The target was bacterial gluconokinase.

Target sequence: MVIIVMGVSGCGKTTIGQSLADAFGWDFQEGDVLHPQANIDKMSAGIPLDDDDRWPWLDRIAAWIRDEHAHHRQGVVSCSALKRRYRDRLRLADADVGFVYIQVSRSELERRTRQRHHFMPTSLLDSQLQTLEEPAPDEDALTVSGEATIATLIDEVSRWLAARAHH

Starting minibinder: GLDKLIKKAKKYVKAKNPTDEELDELIDAGRDFKDDLDDEEFVKELKKEFKEEGLTDKQFNKVMFIFYFIFF

Predicted structure:
Amino acid sequence: MVIIVMGVSGCGKTTIGQSLADAFGWDFQEGDVLHPQANIDKMSAGIPLDDDDRWPWLDRIAAWIRDEHAHHRQGVVSCSALKRRYRDRLRLADADVGFVYIQVSRSELERRTRQRHHFMPTSLLDSQLQTLEEPAPDEDALTVSGEATIATLIDEVSRWLAARAHH
Amino acid sequence: GLDKLIKKAKKYVKAKNPTDEELDELIDAGRDFKDDLDDEEFVKELKKEFKEEGLTDKQFNKVMFIFYFIFF
Repeated sequence: MVIIVMGVSGCGKTTIGQSLADAFGWDFQEGDVLHPQANIDKMSAGIPLDDDDRWPWLDRIAAWIRDEHAHHRQGVVSCSALKRRYRDRLRLADADVGFVYIQVSRSELERRTRQRHHFMPTSLLDSQLQTLEEPAPDEDALTVSGEATIATLIDEVSRWLAARAHH
Repeated sequence: GLDKLIKKAKKYVKAKNPTDEELDELIDAGRDFKDDLDDEEFVKELKKEFKEEGLTDKQFNKVMFIFYFIFF
């Protein structure tokens, strides 16, 4: 089983993803570390990525998911996964993949990122919000509030996992 | 510590084509300071130390982008 913790920059993917992995005794992977250097260079220059930039990155995340399943490990990976077709590509890595979407209001995202604007272009957040296709009801995804406590989020995800599994 | 972070940052930003390993080493060195990166006084102090080590503002800004992008 791999959980993909998704959402826009500033939603808490890394903190929440690490906390879930720690609570479950699962592996944790920061998905943004897997970007090719060319993507990091492009984003740091304030230029949004296109789909062609994202496919090699998403394929590296998919490879990590396949490796976890091949070795019978459980894991959490953070990935923005903003479009349904990105999520569909990641689901092809293995049948036992689920998404946790961290929903945060625009005003709260702006408040969290205000001090970071000197180093994080505001165009990145705007581009991600414009790109975001929230998970549809027919997707295997749980929506949680990025403004809830970590303990509340762990409980919600634990109940969702139990409902998905026979155990 | 800060000495390790500055060493890895210098290696990364001075490389013509930094490798995935050089990026990973920078990220690992910065991970211990994740909570400090939202502290304005810590960031100002870090920028000052980068300047003392001969790094440009552009190089510092690139390192800070990487930390914010990866950790947040």

All structures and effects described here came from computational prediction, and none was confirmed by experiment.

The first mutant, p.Leu23Tyr + p.Tyr68Phe, increased predicted affinity and became the reference. In binder helix 2, Leu23 had only grazed target Val33, whereas tyrosine lay against target Val33, Gln37 and Ile40 and hydrogen-bonded to the Asp32 backbone. In binder helix 5, Phe68 kept the old tyrosine's contacts with target Arg116, Phe119 and Met120, and neighbouring Phe69 now reached target Ile40. The longer reach at position 23 was a plausible source of the gain, although neither substitution was tested alone.

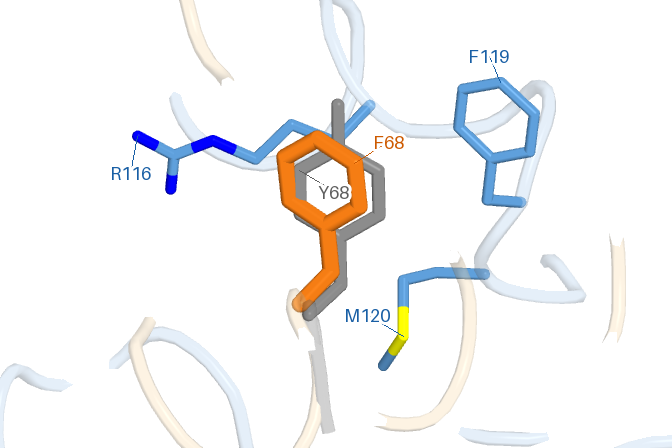
Binder p.Tyr68Phe beside target Arg116, Phe119 and Met120, with the old side chain in gray, the new one in orange and target residues in blue. The close-ups each come from a single predicted structure, whose polar contacts are dashed; the text goes by what most predictions agree on, which may be fewer bonds.

With p.Asp3Glu + p.Tyr23Leu + p.Lys62Tyr, predicted affinity decreased sharply, and the model could not place the binder reliably. Binder Asp3, in helix 1, had made no consistent contact. The other substitutions removed the ring and hydroxyl at position 23 and the charge that paired Lys62, in helix 5, with target Asp41. The starting design had docked with Leu23, so that reversion alone seemed an insufficient explanation.

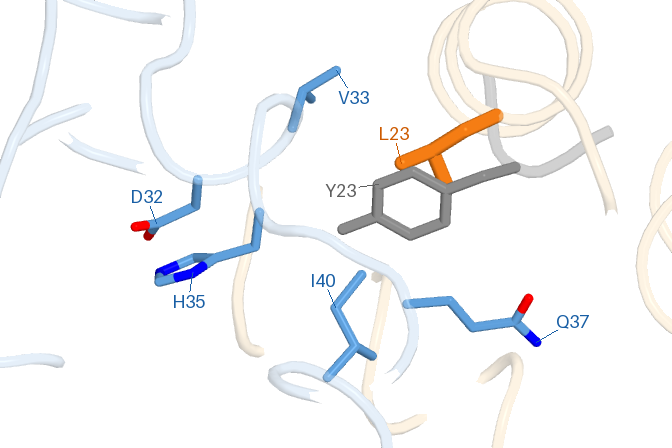
Binder p.Tyr23Leu with target Asp32, Val33, His35, Gln37 and Ile40.

The mutant p.Lys62Glu + p.Phe69His was much less likely to bind, by the model, and had no dependable docked position. Glutamate would put a negative charge where lysine had formed a salt bridge with target Asp41. Histidine would bring a polar ring to the site where binder Phe69 had nestled among target Asp32, His35, Ile40, Met43 and Met120. Either could have been costly.

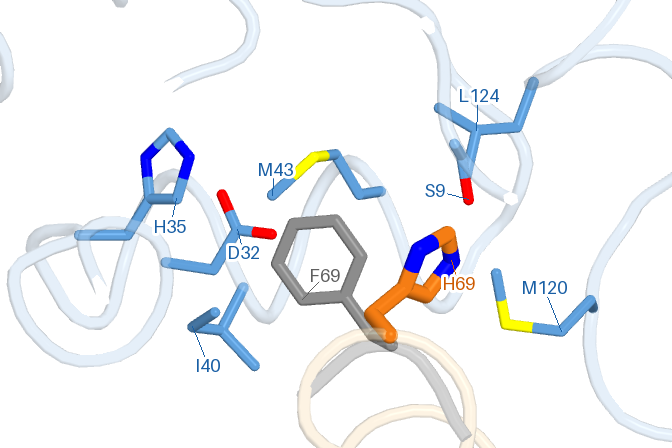
Binder p.Phe69His, overlaid on the reference pose, near target Asp32, His35, Ile40, Met43 and Met120.

For p.Tyr23Phe + p.Asn61Arg + p.Phe69Leu, predicted affinity was essentially unchanged, and the reference was kept. Binder Phe23 still covered target Val33, Gln37 and Ile40, without the hydrogen bond. In helix 5, Arg61 lost the asparagine's contact with target Phe119, and Leu69 retained only target Asp32. Binder Ile27 also came away from target Val33. These losses did not explain the level result, but suggested that the contacts involved were dispensable.

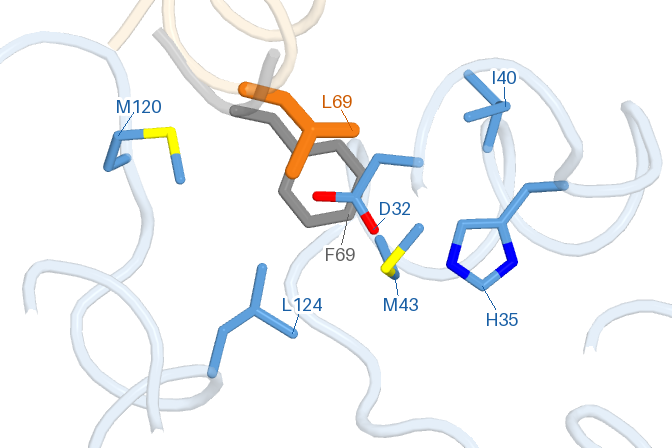
Binder p.Phe69Leu with target Asp32, His35, Ile40, Met43, Met120 and Leu124.

The modelled interface deteriorated severely with p.Tyr12His + p.Asp38Ser, leaving the binder's placement uncertain. Binder Tyr12, in helix 1, had both rested against target Gln37 and hydrogen-bonded to it, and the shorter histidine may have been unable to do the same. Serine removed the charge with which binder Asp38, in helix 3, had paired with target Arg116. The two effects could not be separated.

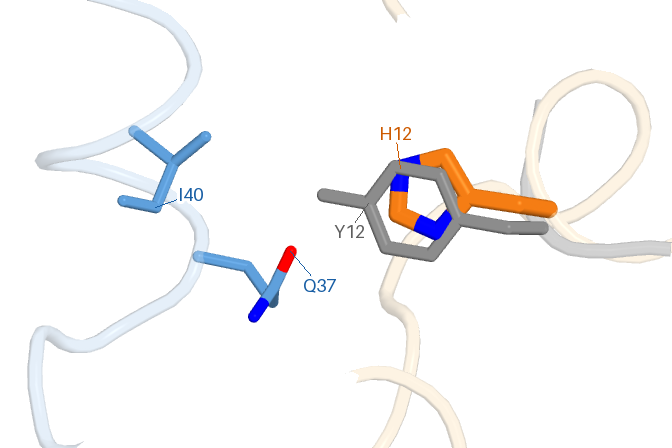
Binder p.Tyr12His, overlaid on the reference pose, near target Gln37 and Ile40.

Predicted affinity was far lower for p.Phe68Ile + p.Phe72Leu. Locally, the contacts gave little reason: binder Ile68 still met target Arg116, Phe119 and Met120, and Leu72, at the binder's C-terminus, still met target Arg116. Farther away, binder Asp20 lost its salt bridge to target Arg60, and Tyr23 lost its hydrogen bond to the target backbone. Exchanging flat rings for branched aliphatic side chains may have shifted how the whole binder sat.

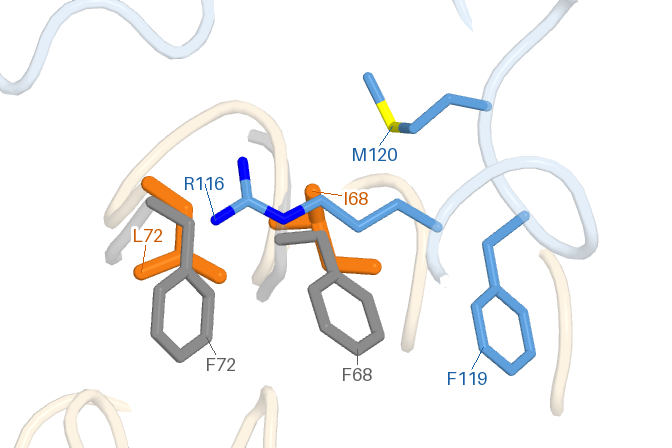
Binder p.Phe68Ile + p.Phe72Leu with target Arg116, Phe119 and Met120.

Next, p.Asp20Ala + p.Lys34Glu caused a large decrease in predicted affinity, and no convincing complex emerged. Alanine at binder position 20, in helix 2, could not maintain the salt bridge to target Arg60. Binder Lys34, in helix 3, had only brushed target Thr15. The lost ion pair was the more obvious suspect, though the charge reversal at position 34 might also have mattered.

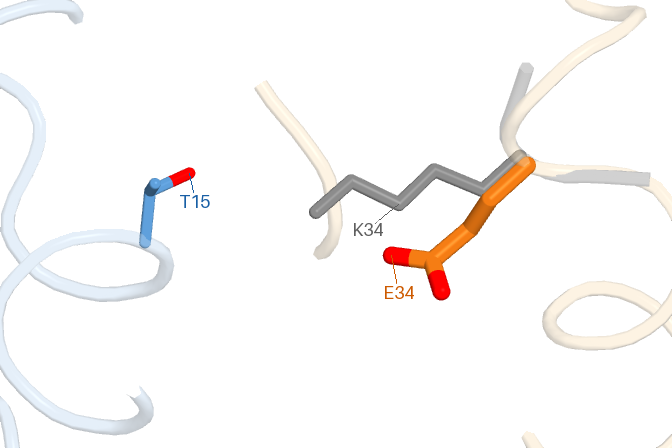
Binder p.Lys34Glu, overlaid on the reference pose, near target Thr15.

With p.Phe69Leu + p.Phe72Tyr, the modelled interface improved, and both substitutions were carried into a new reference. Binder Leu69 again touched only target Asp32, giving up His35, Ile40, Met43 and Met120, while Tyr72 leaned on target Arg116 as phenylalanine had. The contacts did not account for the gain. Together with the earlier Leu69 mutant, however, it showed that the model did not require an aromatic ring at position 69.

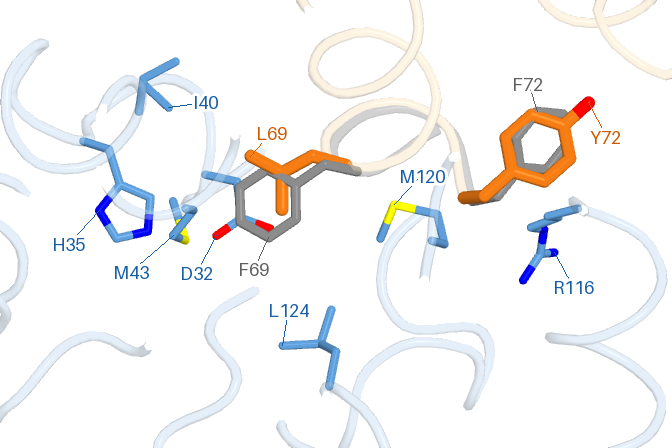
Binder p.Phe69Leu + p.Phe72Tyr with target residues including Asp32, His35, Met43, Arg116 and Met120.

By the model, p.Tyr12Ala + p.Tyr72Ile was far less likely to bind, and its docking was unresolved. Alanine stripped binder position 12 of the ring and hydroxyl that had engaged target Gln37, and isoleucine replaced the ring beside target Arg116. The resemblance to the His12 mutant pointed toward Tyr12, without isolating it.

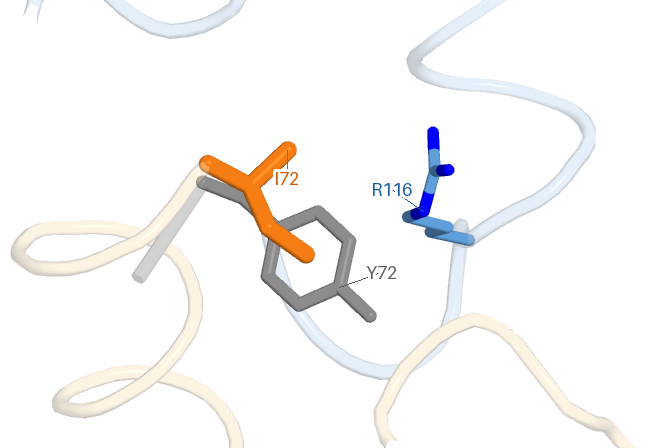
Binder p.Tyr72Ile beside target Arg116.

For p.Phe65Asn + p.Ile70Tyr, predicted affinity decreased steeply, with no trustworthy binding arrangement. Both sites lay in binder helix 5. Phe65 had rested on target Met43, Ser44 and Met120, a largely nonpolar patch that a small amide would probably cover poorly. Ile70 had fitted against target Glu30, Asp32 and Val33, with its backbone hydrogen-bonded to Thr14, and tyrosine may have been too bulky there.

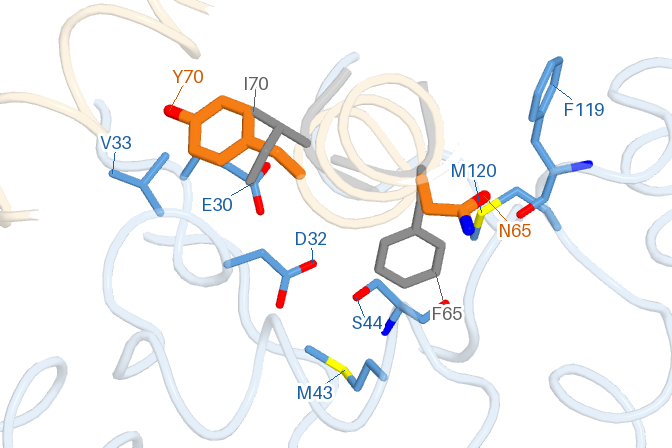
Binder p.Phe65Asn + p.Ile70Tyr, overlaid on the reference pose, near target residues including Glu30, Asp32, Val33, Met43, Ser44 and Met120.

Predicted affinity was also much lower with p.Tyr23Asn + p.Ile27Trp, for which the model settled on no clear complex. Both binder residues had contacted target Val33 from helix 2. Asparagine probably lacked the surface to span target Val33, Gln37 and Ile40 as tyrosine and phenylalanine had, while tryptophan could have crowded the space occupied by isoleucine.

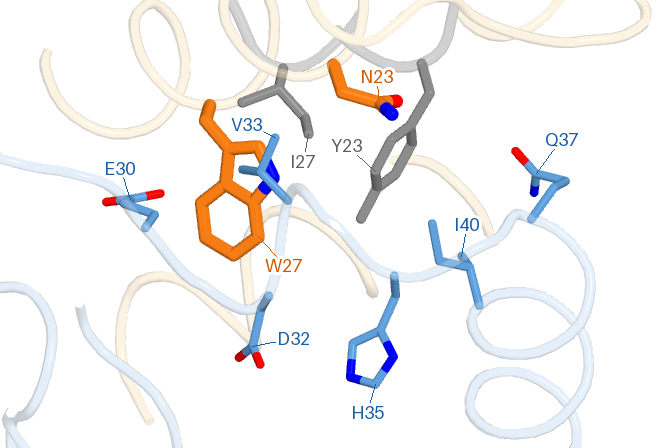
Binder p.Tyr23Asn + p.Ile27Trp with target Glu30, Asp32, Val33, His35, Gln37 and Ile40.

The pair p.Asp24Ser + p.Phe65Leu made the modelled interface deteriorate greatly, until the binder had no well-defined position. Binder Asp24, in helix 2, had been only marginally in contact with target Val33, whereas Phe65 had engaged target Met43, Ser44 and Met120. If position 65 was responsible, hydrophobicity alone was not enough, and the shape of the phenyl ring mattered too.

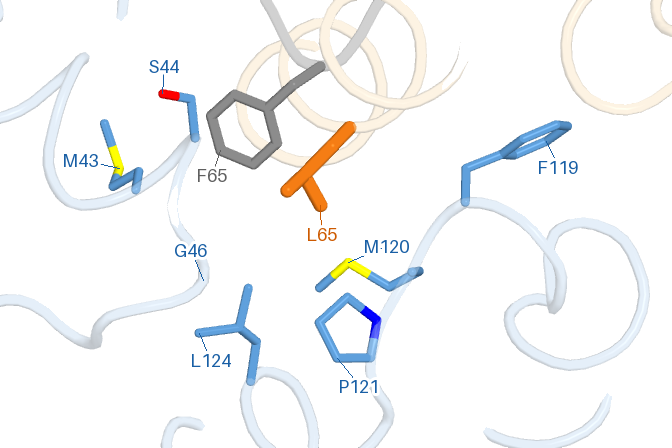
Binder p.Phe65Leu with target residues including Met43, Ser44, Phe119, Met120 and Leu124.

The model rated p.Tyr12Thr + p.Tyr23Leu much less likely to bind and gave it no credible placement. Both binder tyrosines had lain against target Gln37, so this mutant shortened both side chains flanking it. Threonine retained a hydroxyl, but probably held it too close to the binder backbone to replace the hydrogen bond from Tyr12.

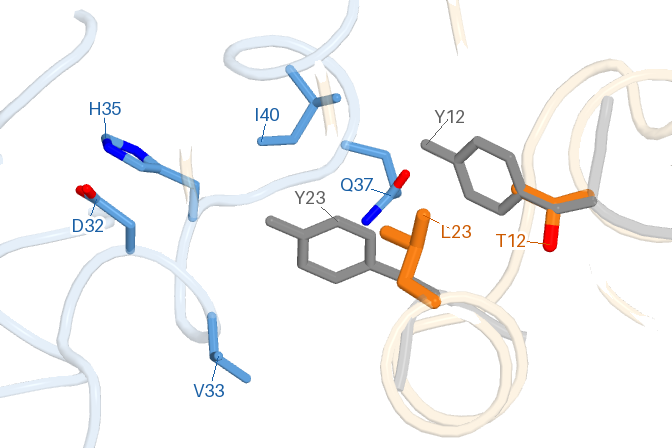
Binder p.Tyr12Thr + p.Tyr23Leu, overlaid on the reference pose, near target Asp32, Val33, His35, Gln37 and Ile40.

With p.Phe65Tyr + p.Tyr72Asp, predicted affinity decreased greatly. Binder Tyr65 kept the contacts with target Met43, Ser44 and Met120. Asp72, whose predecessor had simply rested on target Arg116, formed salt bridges with target Lys13 and Arg116, touched Ser9 and hydrogen-bonded to Gly10 and Thr14. Binder Arg31 also paired with target Glu30. However, binder Tyr12 no longer lay against target Gln37, and both the Asp20 salt bridge to target Arg60 and the Tyr23 hydrogen bond disappeared. The new polar network may have drawn the binder away from these anchors, or the added hydroxyl at position 65 may have disturbed the fit.

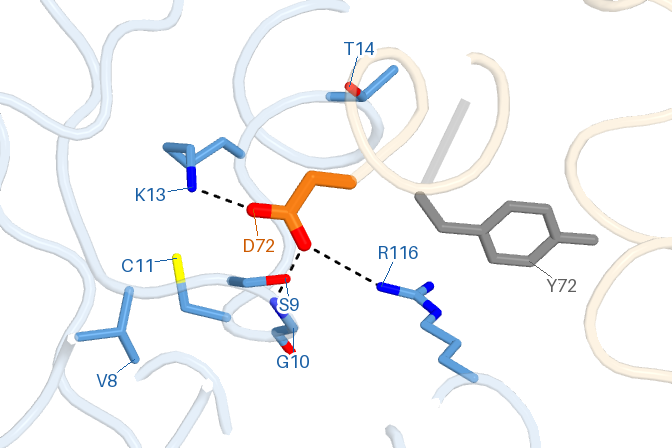
Binder p.Tyr72Asp with target residues including Ser9, Gly10, Lys13, Thr14 and Arg116.

The modelled interface deteriorated drastically for p.Asp20His + p.Lys62Glu, which could not be docked with any certainty. Histidine removed the binder's negative charge opposite target Arg60, and glutamate set a like charge against target Asp41. The result agreed with the earlier mutants at both positions, although it did not show which salt bridge mattered more.

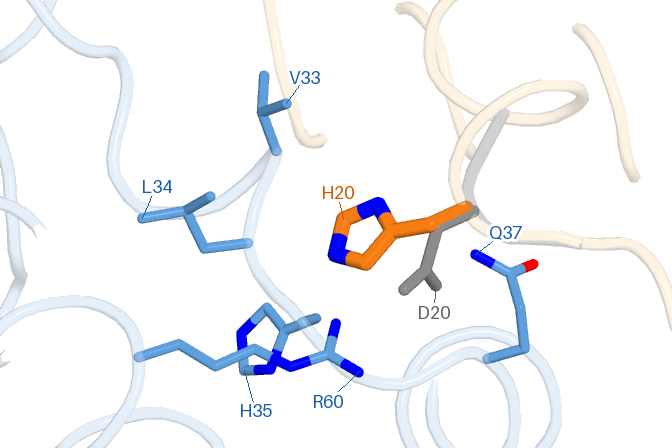
Binder p.Asp20His, overlaid on the reference pose, near target Val33, Leu34, His35, Gln37 and Arg60.

Predicted affinity was higher for p.Asp24Val + p.Asp38Asn + p.Tyr72Gly, which became the reference. Binder Val24 only skimmed target Val33, as aspartate had. Asp38 had by then no persistent partner, and Asn38 lightly touched target His117. Gly72 gave up most of the contact with target Arg116, and binder Ile70 lost its backbone hydrogen bond to target Thr14. The contacts offered no clear explanation, though removing poorly paired negative charges or freeing the C-terminus might have helped.

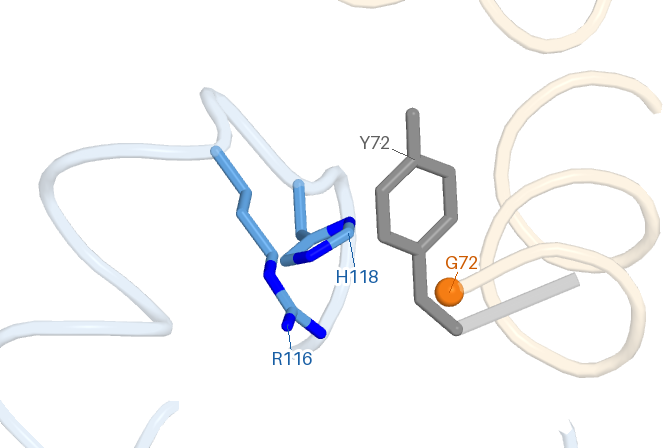
Binder p.Tyr72Gly near target Arg116 and His118.

This design was the best overall, with a confidently modelled interface and far higher predicted affinity than the start. It carried p.Leu23Tyr + p.Asp24Val + p.Asp38Asn + p.Tyr68Phe + p.Phe69Leu + p.Phe72Gly.

Final minibinder: GLDKLIKKAKKYVKAKNPTDEEYVELIDAGRDFKDDLNDEEFVKELKKEFKEEGLTDKQFNKVMFIFFLIFG

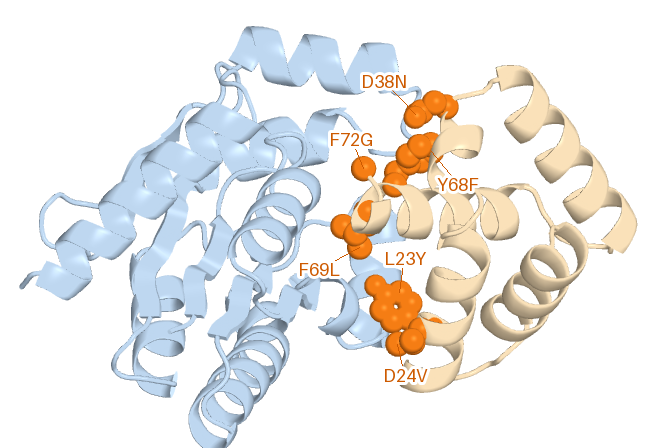
The final complex, with the target in pale blue, the binder in pale orange and side chains that differ from the start as orange spheres.

Although substitutions were only tested in combination, the predictions favored aromatic side chains around target Gln37: tyrosine at binder position 12, and tyrosine or possibly phenylalanine at 23, also covering target Val33 and Ile40. They favored an acidic binder residue 20 opposite target Arg60 and a basic residue 62 opposite target Asp41. In helix 5, they favored Phe65 against target Met43, Ser44 and Met120, Phe68 against target Phe119 and Met120, and the aliphatic Leu69 and Ile70 near target Asp32. Binder Val43, Phe60 and Met64 on target Phe119, and Ile66 on target Ile40, supplied further nonpolar contacts but were never varied.

Binder positions 24, 38 and 72 needed little target contact, and 72 needed no side chain. The predictions disfavored combinations that shortened Tyr12, replaced Phe65, enlarged Ile27 or Ile70, broke either salt bridge, or added polar contacts at the C-terminus at the expense of those around target Gln37 and Arg60.